Editing a minibinder against a Bacilli amidase

The target is an N-acetylmuramoyl-L-alanine amidase family 2 protein from Bacilli.

Target sequence: MWGGFPHYKYRHGKNKPEGVVVHETGNPNSTIFNEIAYMKKNYRNAFVHTFVDDDHIINIASTKYLCWGVGYPGNARFVQFEQVEMHSKKSFASEVENAAYYTAYILKKYHLKPNDACYDGKGTVWSHKAVAHYLGGSDHTDPAGYYKNRGKKYFHQSYTMKQFYKLVLTNYGNL

Starting binder: MSRRERLRRLLREARRRLIERRRAAGIDADELADLFLETFDGEFTLYPAPIVDLRDFTAEEIAGLDDDGEYFD

Backbone model:
Amino acid sequence: MWGGFPHYKYRHGKNKPEGVVVHETGNPNSTIFNEIAYMKKNYRNAFVHTFVDDDHIINIASTKYLCWGVGYPGNARFVQFEQVEMHSKKSFASEVENAAYYTAYILKKYHLKPNDACYDGKGTVWSHKAVAHYLGGSDHTDPAGYYKNRGKKYFHQSYTMKQFYKLVLTNYGNL
Amino acid sequence: MSRRERLRRLLREARRRLIERRRAAGIDADELADLFLETFDGEFTLYPAPIVDLRDFTAEEIAGLDDDGEYFD
Repeated sequence: MWGGFPHYKYRHGKNKPEGVVVHETGNPNSTIFNEIAYMKKNYRNAFVHTFVDDDHIINIASTKYLCWGVGYPGNARFVQFEQVEMHSKKSFASEVENAAYYTAYILKKYHLKPNDACYDGKGTVWSHKAVAHYLGGSDHTDPAGYYKNRGKKYFHQSYTMKQFYKLVLTNYGNL
Repeated sequence: MSRRERLRRLLREARRRLIERRRAAGIDADELADLFLETFDGEFTLYPAPIVDLRDFTAEEIAGLDDDGEYFD
């Protein structure tokens, strides 16, 4: 049974977000389809707008309305998406490209400019870790550990939101 | 056809188009990792997946779509 996700406007009564939050699922042995199915069944606990893996960008909730991915007050501000955990060098690379493209797409769609919020708490591109640290509402640290682990495992150097943000800038410029 | 069959066909077609577009751009499976090293600094992008809208599909229709492995070859 699918009755749709709840429809609440962003803060100040807006039908547009102020930025994007990047998550990862934390589930090492799940597929994008099973993650989506679980979230649709359990949306009262949490939900996000979109899921990403190496071959997919799948929207499940309208970005005109807020979602419940980072707690208050961040939920009232952002489009949010989850990255499914990848298990190979090439799938991780493809996923990060898809995630950066989607981030840039949302910024363009809503006439927002890229601005890295992860290190000063100001801007349009946020990790869940940055929202938790600067805005509160949760204690999560994703996607930092996932990115670091896969960057070191596959490319022998840490991947961070700094590298992710550069890729967002490139995609934004190409759109 | 059923809604689940339509969903499977929609997703397979989107993925097939992505694979063909990457292949036509000269990107194969082994080259993706090398191209990611070039994009590690953000100077080059891979061809991204299309955005697919599944807002109207149920959890049951989506669950396990790739459990039997048919979707990954």

Every structure and effect reported here came from computational prediction, not from experiment.

The first mutant combined L11F, F36Q and T39A, and the call on predicted binding was down. Binder Phe36 had nestled against target Ala93, Val96, Phe155 and Tyr159, whereas polar Gln36 only grazed the target. Losing that hydrophobic patch probably outweighed the wider reach of binder Phe11. Position 39 made no lasting contact either way.

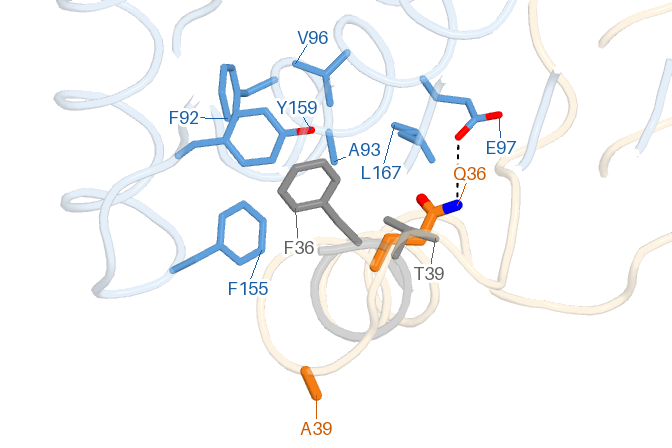
F36Q and T39A near target Val96, Phe155 and Tyr159, with old side chains gray, new ones orange and target residues blue. Each close-up shows one of several predicted models, with close polar atoms joined by dashes; some don't hold up in repeat predictions, and the text doesn't count them.

Against the target, the A49D/A59I form was predicted to perform worse than the incumbent, still the starting binder. Binder Asp49 gained a hydrogen bond to target Asn98 but left His56 and Ile57 and approached Asp55, suggesting charge repulsion. Binder Ile59 added target Lys40 to alanine's contacts.

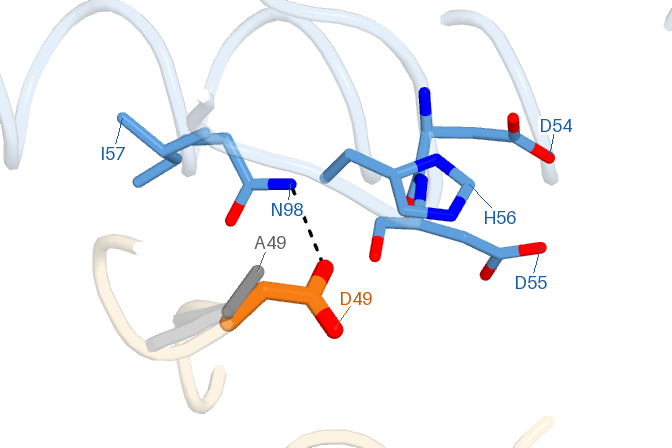
A49D beside target Asp55, His56, Ile57 and Asn98.

Per the model, binding after L11F and D66P moved downward. Binder Phe11 again reached beyond target Phe33 to His56 and Ile58, but Pro66 lost the aspartate's hydrogen bond to target Thr31. Binder Arg22 also lost its salt bridge to target Asp55. Either edit could have been responsible.

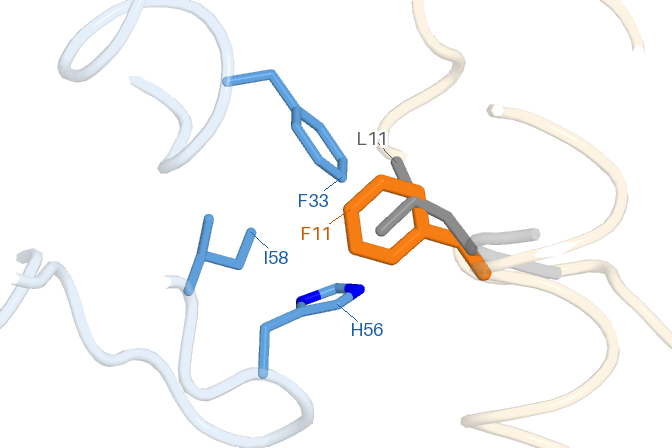
L11F with target Phe33, His56 and Ile58.

With F36L, L37A and R55I, the complex was predicted to bind far less tightly than the incumbent. The mutant could not be placed reliably, so there were no new contacts to read. Binder Phe36 and Leu37 had both leaned on target Phe155, and shrinking them together may have undermined that patch.

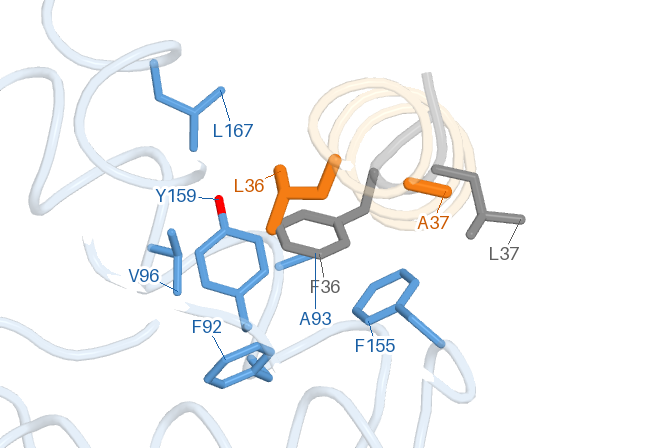
F36L and L37A near target Ala93, Val96 and Phe155.

For G42Q, A59L and Y71M, the computed call was that binding went down. Binder Gln42 kept its backbone hydrogen bond to target Thr170, while Leu59 shifted from target Ala37 and Lys41 to Ile36 and Lys40. Binder Met71 gave up tyrosine's contact with target Phe33 and hydrogen bond to His56, another plausible cost.

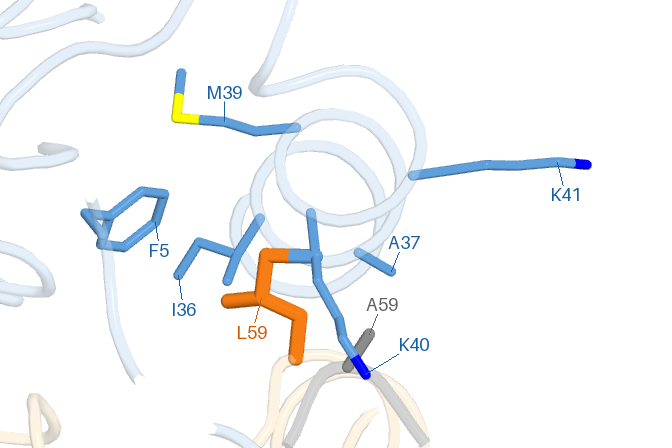
A59L among target Ile36, Ala37, Lys40 and Lys41.

The R22T/T58V form performed far worse than the incumbent in the prediction, with no trustworthy binding arrangement. Binder Arg22 had paired with target Asp55, and binder Thr58 had touched target Trp2. Those contacts alone did not explain so large a drop.

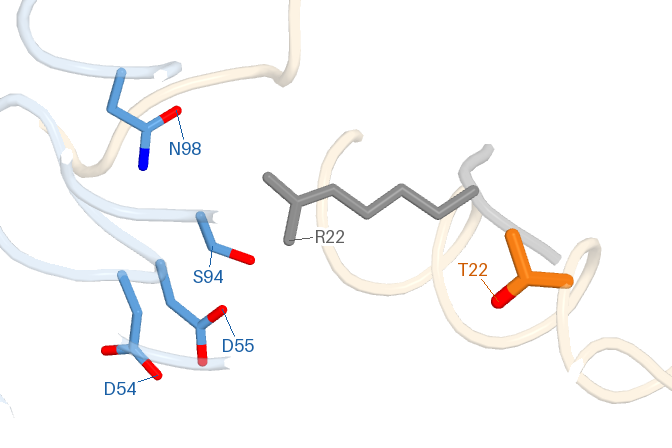
R22T laid onto the earlier design's pose, near target Asp55 and Ser94.

After A33G and L65V, modelled binding moved sharply upward, and this mutant became the incumbent. Binder Ala33 had rested on target Lys89; Gly33 just brushed that area, while Val65 kept leucine's contact with target Phe33. Binder Leu11 gained target Ile58, Arg15 gained target His56, and Arg22 traded its salt bridge for a hydrogen bond to target Ser94. Smaller side chains may have let the binder settle differently, though neither edit was tested alone.

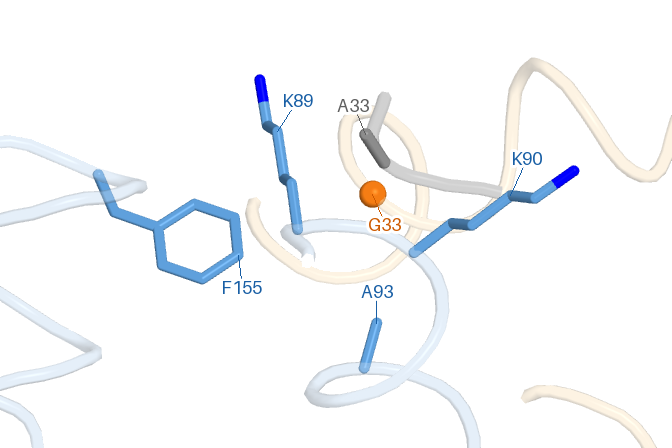
A33G near target Lys89, Lys90, Ala93 and Phe155.

The complex with R15N, E43H and R55I was expected to bind about as tightly as the incumbent. Binder Asn15 lost arginine's salt bridge to target Asp55, and position 43 stayed peripheral. Binder Ile55 still lay along target Ile60 and Ala61, adding backbone hydrogen bonds to Trp2 and Lys40. Neither arginine appeared essential, although gains and losses could have cancelled.

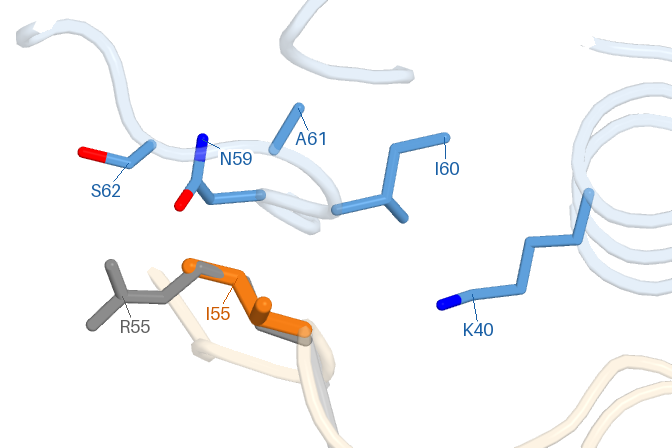
R55I alongside target Lys40, Ile60, Ala61 and Ser62.

The call for A49K, L54F and R55K was a steep fall in predicted binding, with no dependable placement. Binder Ala49 had sat against target His56, while binder Leu54 had touched target Ile58 and bonded backbone to backbone with Asn59. Larger residues may have crowded this closely fitted stretch.

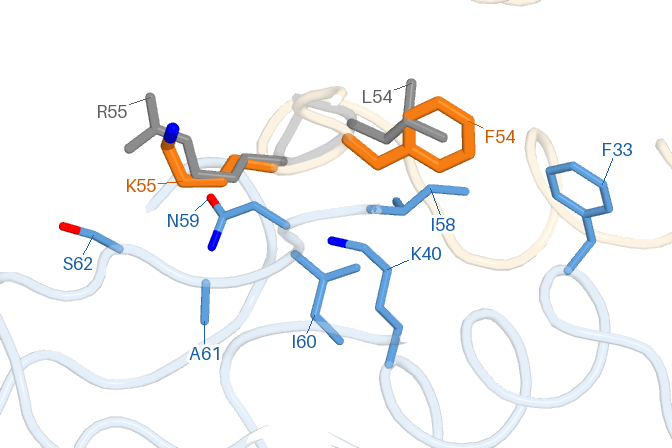
L54F and R55K near target Ile58, Asn59 and Ile60.

Against the target, the L11P/F40L/Y47F form was predicted to do far worse than the incumbent, and its position was unresolved. Proline probably disturbed the binder's first helix, where Leu11 had met target Phe33 and Ile58. Binder Phe40 also gave up a ring that had spanned target Phe155, Gln157, Tyr159 and Gln163, whereas Tyr47 had hardly been involved.

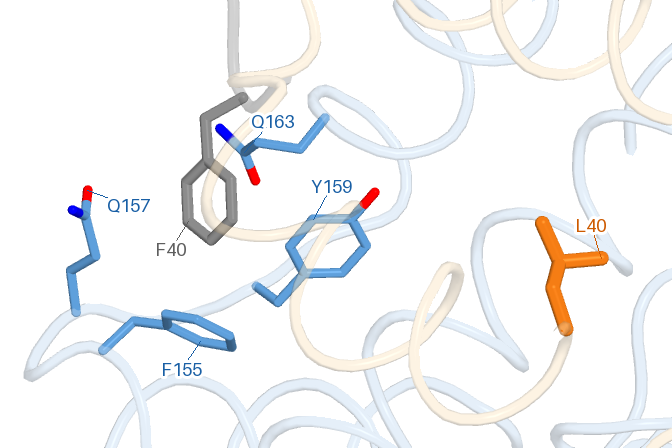
F40L laid onto the earlier design's pose, by target Phe155, Gln157, Tyr159 and Gln163.

Per the model, L18K, L46R and A63E moved binding downward. Binder Lys18 and Glu63 formed salt bridges with target Asp55 and Lys41, respectively, but Arg46 lost leucine's packing and backbone hydrogen bond with target Glu97. Exposed charge pairs often pay little, and these apparently did not cover the losses.

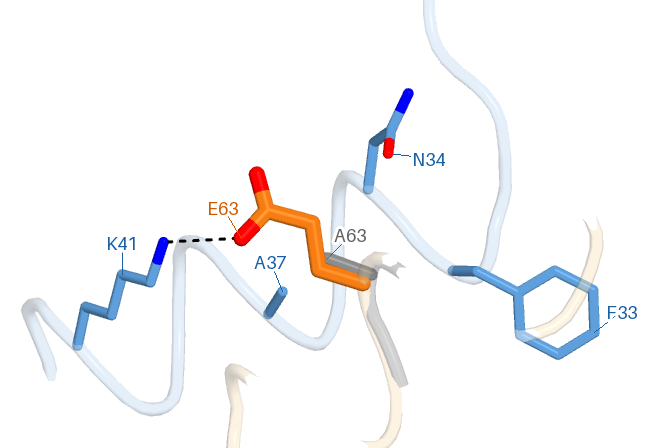
A63E near target Ala37 and Lys41.

The R22E/F36L complex was computed to bind far less tightly than the incumbent. Binder Glu22 swapped the hydrogen bond to target Ser94 for a salt bridge with Lys90. Binder Leu36 kept target Ala93 and found Leu167 but lost Val96, Phe155 and Tyr159, suggesting that leucine could not fill the ring's space.

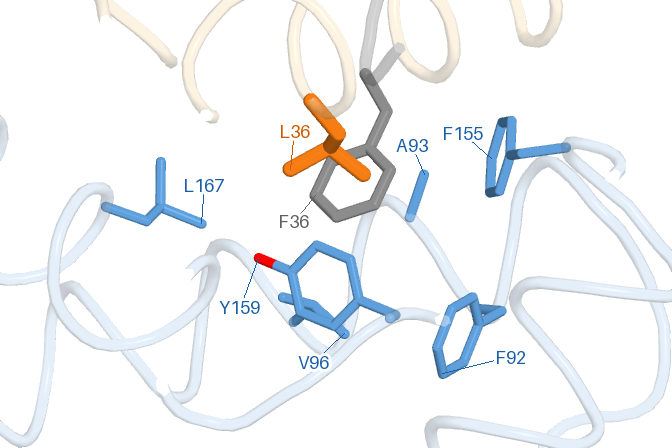
F36L among target Ala93, Val96, Phe155, Tyr159 and Leu167.

For L32D and A59V, the call was that predicted binding was far down. Binder Leu32 had lain against target Lys90; Asp32 moved to Lys89 without forming a salt bridge. Binder Val59 added target Lys40, but binder Leu11 and Arg15 lost their recently gained contacts. Every enlargement of binder Ala59 accompanied a decline, though always alongside other edits.

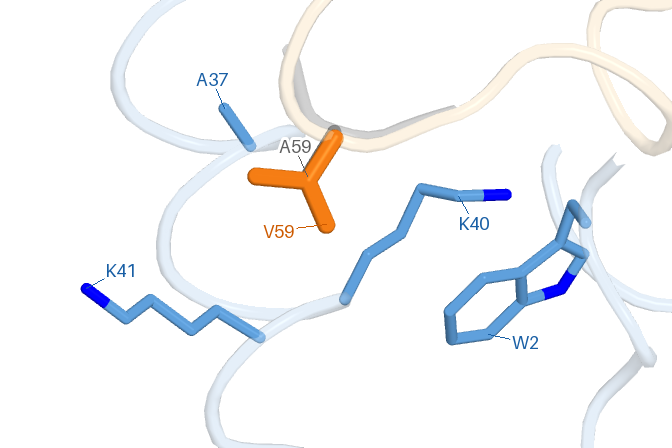
A59V beside target Ala37, Lys40 and Lys41.

The F40Y/F44Q/P48K form performed worse than the incumbent in the model. Binder Tyr40 held none of phenylalanine's contacts, perhaps because the hydroxyl did not fit, and position 44 remained marginal. Binder Lys48 kept target Tyr101 and added Glu97 and a hydrogen bond to Asn171, seemingly too little compensation.

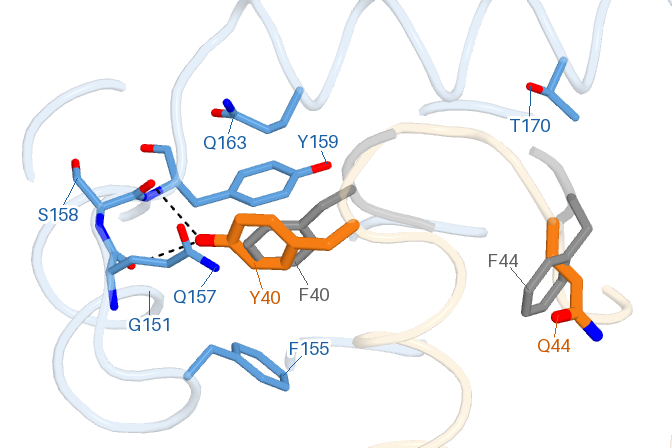
F40Y and F44Q near target Phe155, Tyr159, Gln163 and Thr170.

Modelled binding after R15H, E31N and F72L moved upward, making this mutant the incumbent. Binder His15 still touched target Asp55 but without the salt bridge, Leu72 lost phenylalanine's contact with target Phe33, and position 31 stayed out of the interface. Binder Leu18 and Leu32 gained contact with target Asp55 and Ser94, respectively. The contacts did not clearly explain the improvement.

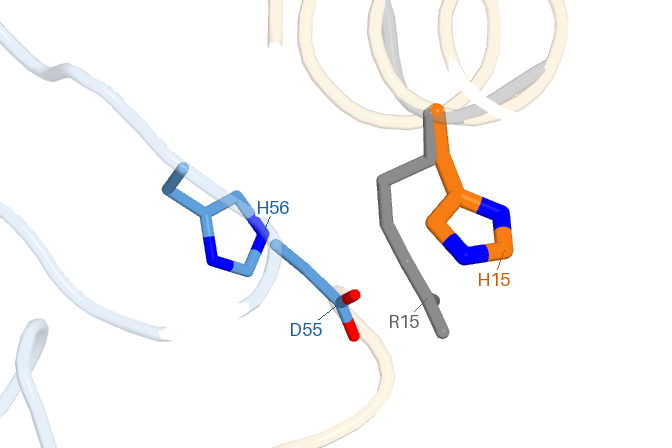
R15H beside target Asp55 and His56.

With F36I and I62Y, the complex was predicted to bind far less tightly than the incumbent. Binder Ile36 lost target Val96 and Tyr159 and shifted toward Lys89 and Lys90, while binder Tyr62 traded target Phe33 for Ala37. Both hydrophobic patches seemed to fit less well.

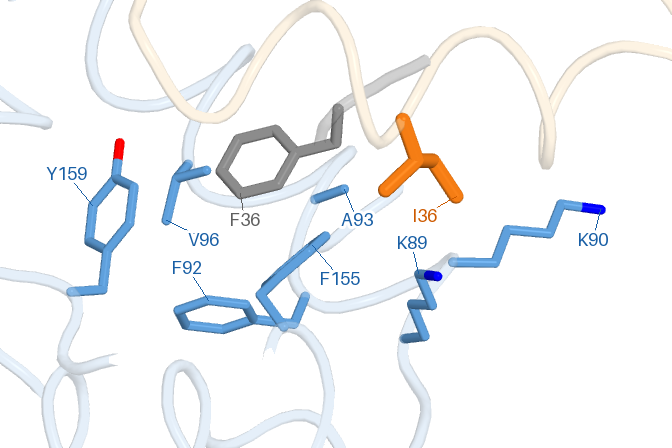
F36I near target Lys89, Lys90, Val96 and Tyr159.

The best design overall carried A33G and L65V plus R15H, E31N and F72L, and its predicted binding was far better than the starting binder's.

Final binder: MSRRERLRRLLREAHRRLIERRRAAGIDADNLGDLFLETFDGEFTLYPAPIVDLRDFTAEEIAGVDDDGEYLD

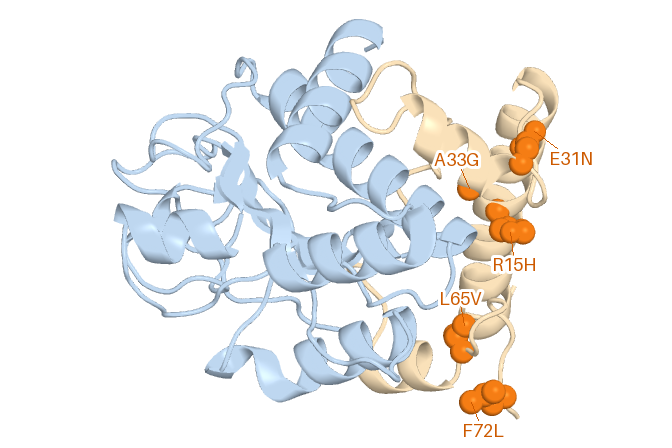
The final complex, with the target pale blue, the binder pale orange and side chains that differ from the start as orange spheres.

Although edits always came in groups, the predictions favored phenylalanine at binder positions 36 and 40, against the target's Phe155 and Tyr159. Every mutant replacing either ring fared worse, whether the substitute was aliphatic, polar or tyrosine. Around target Phe33, they favored aliphatic residues at binder Leu11, Ile62 and Val65, rather than added rings.

The best model also retained the binder's central loop: Leu46 on target Glu97, a small Ala49 by target His56, Ile51 (never edited) against target Tyr101, Tyr102 and Tyr105, and the backbones of Val52 and Leu54 bonded to target Ile57 and Asn59. Elsewhere, the predictions favored binder Leu32, Gly33 and a small residue at 59, and tolerated variation at 15 and 55. They argued against proline in the binder's first helix, an acid beside target Asp55, and giving up hydrophobic fit for surface salt bridges.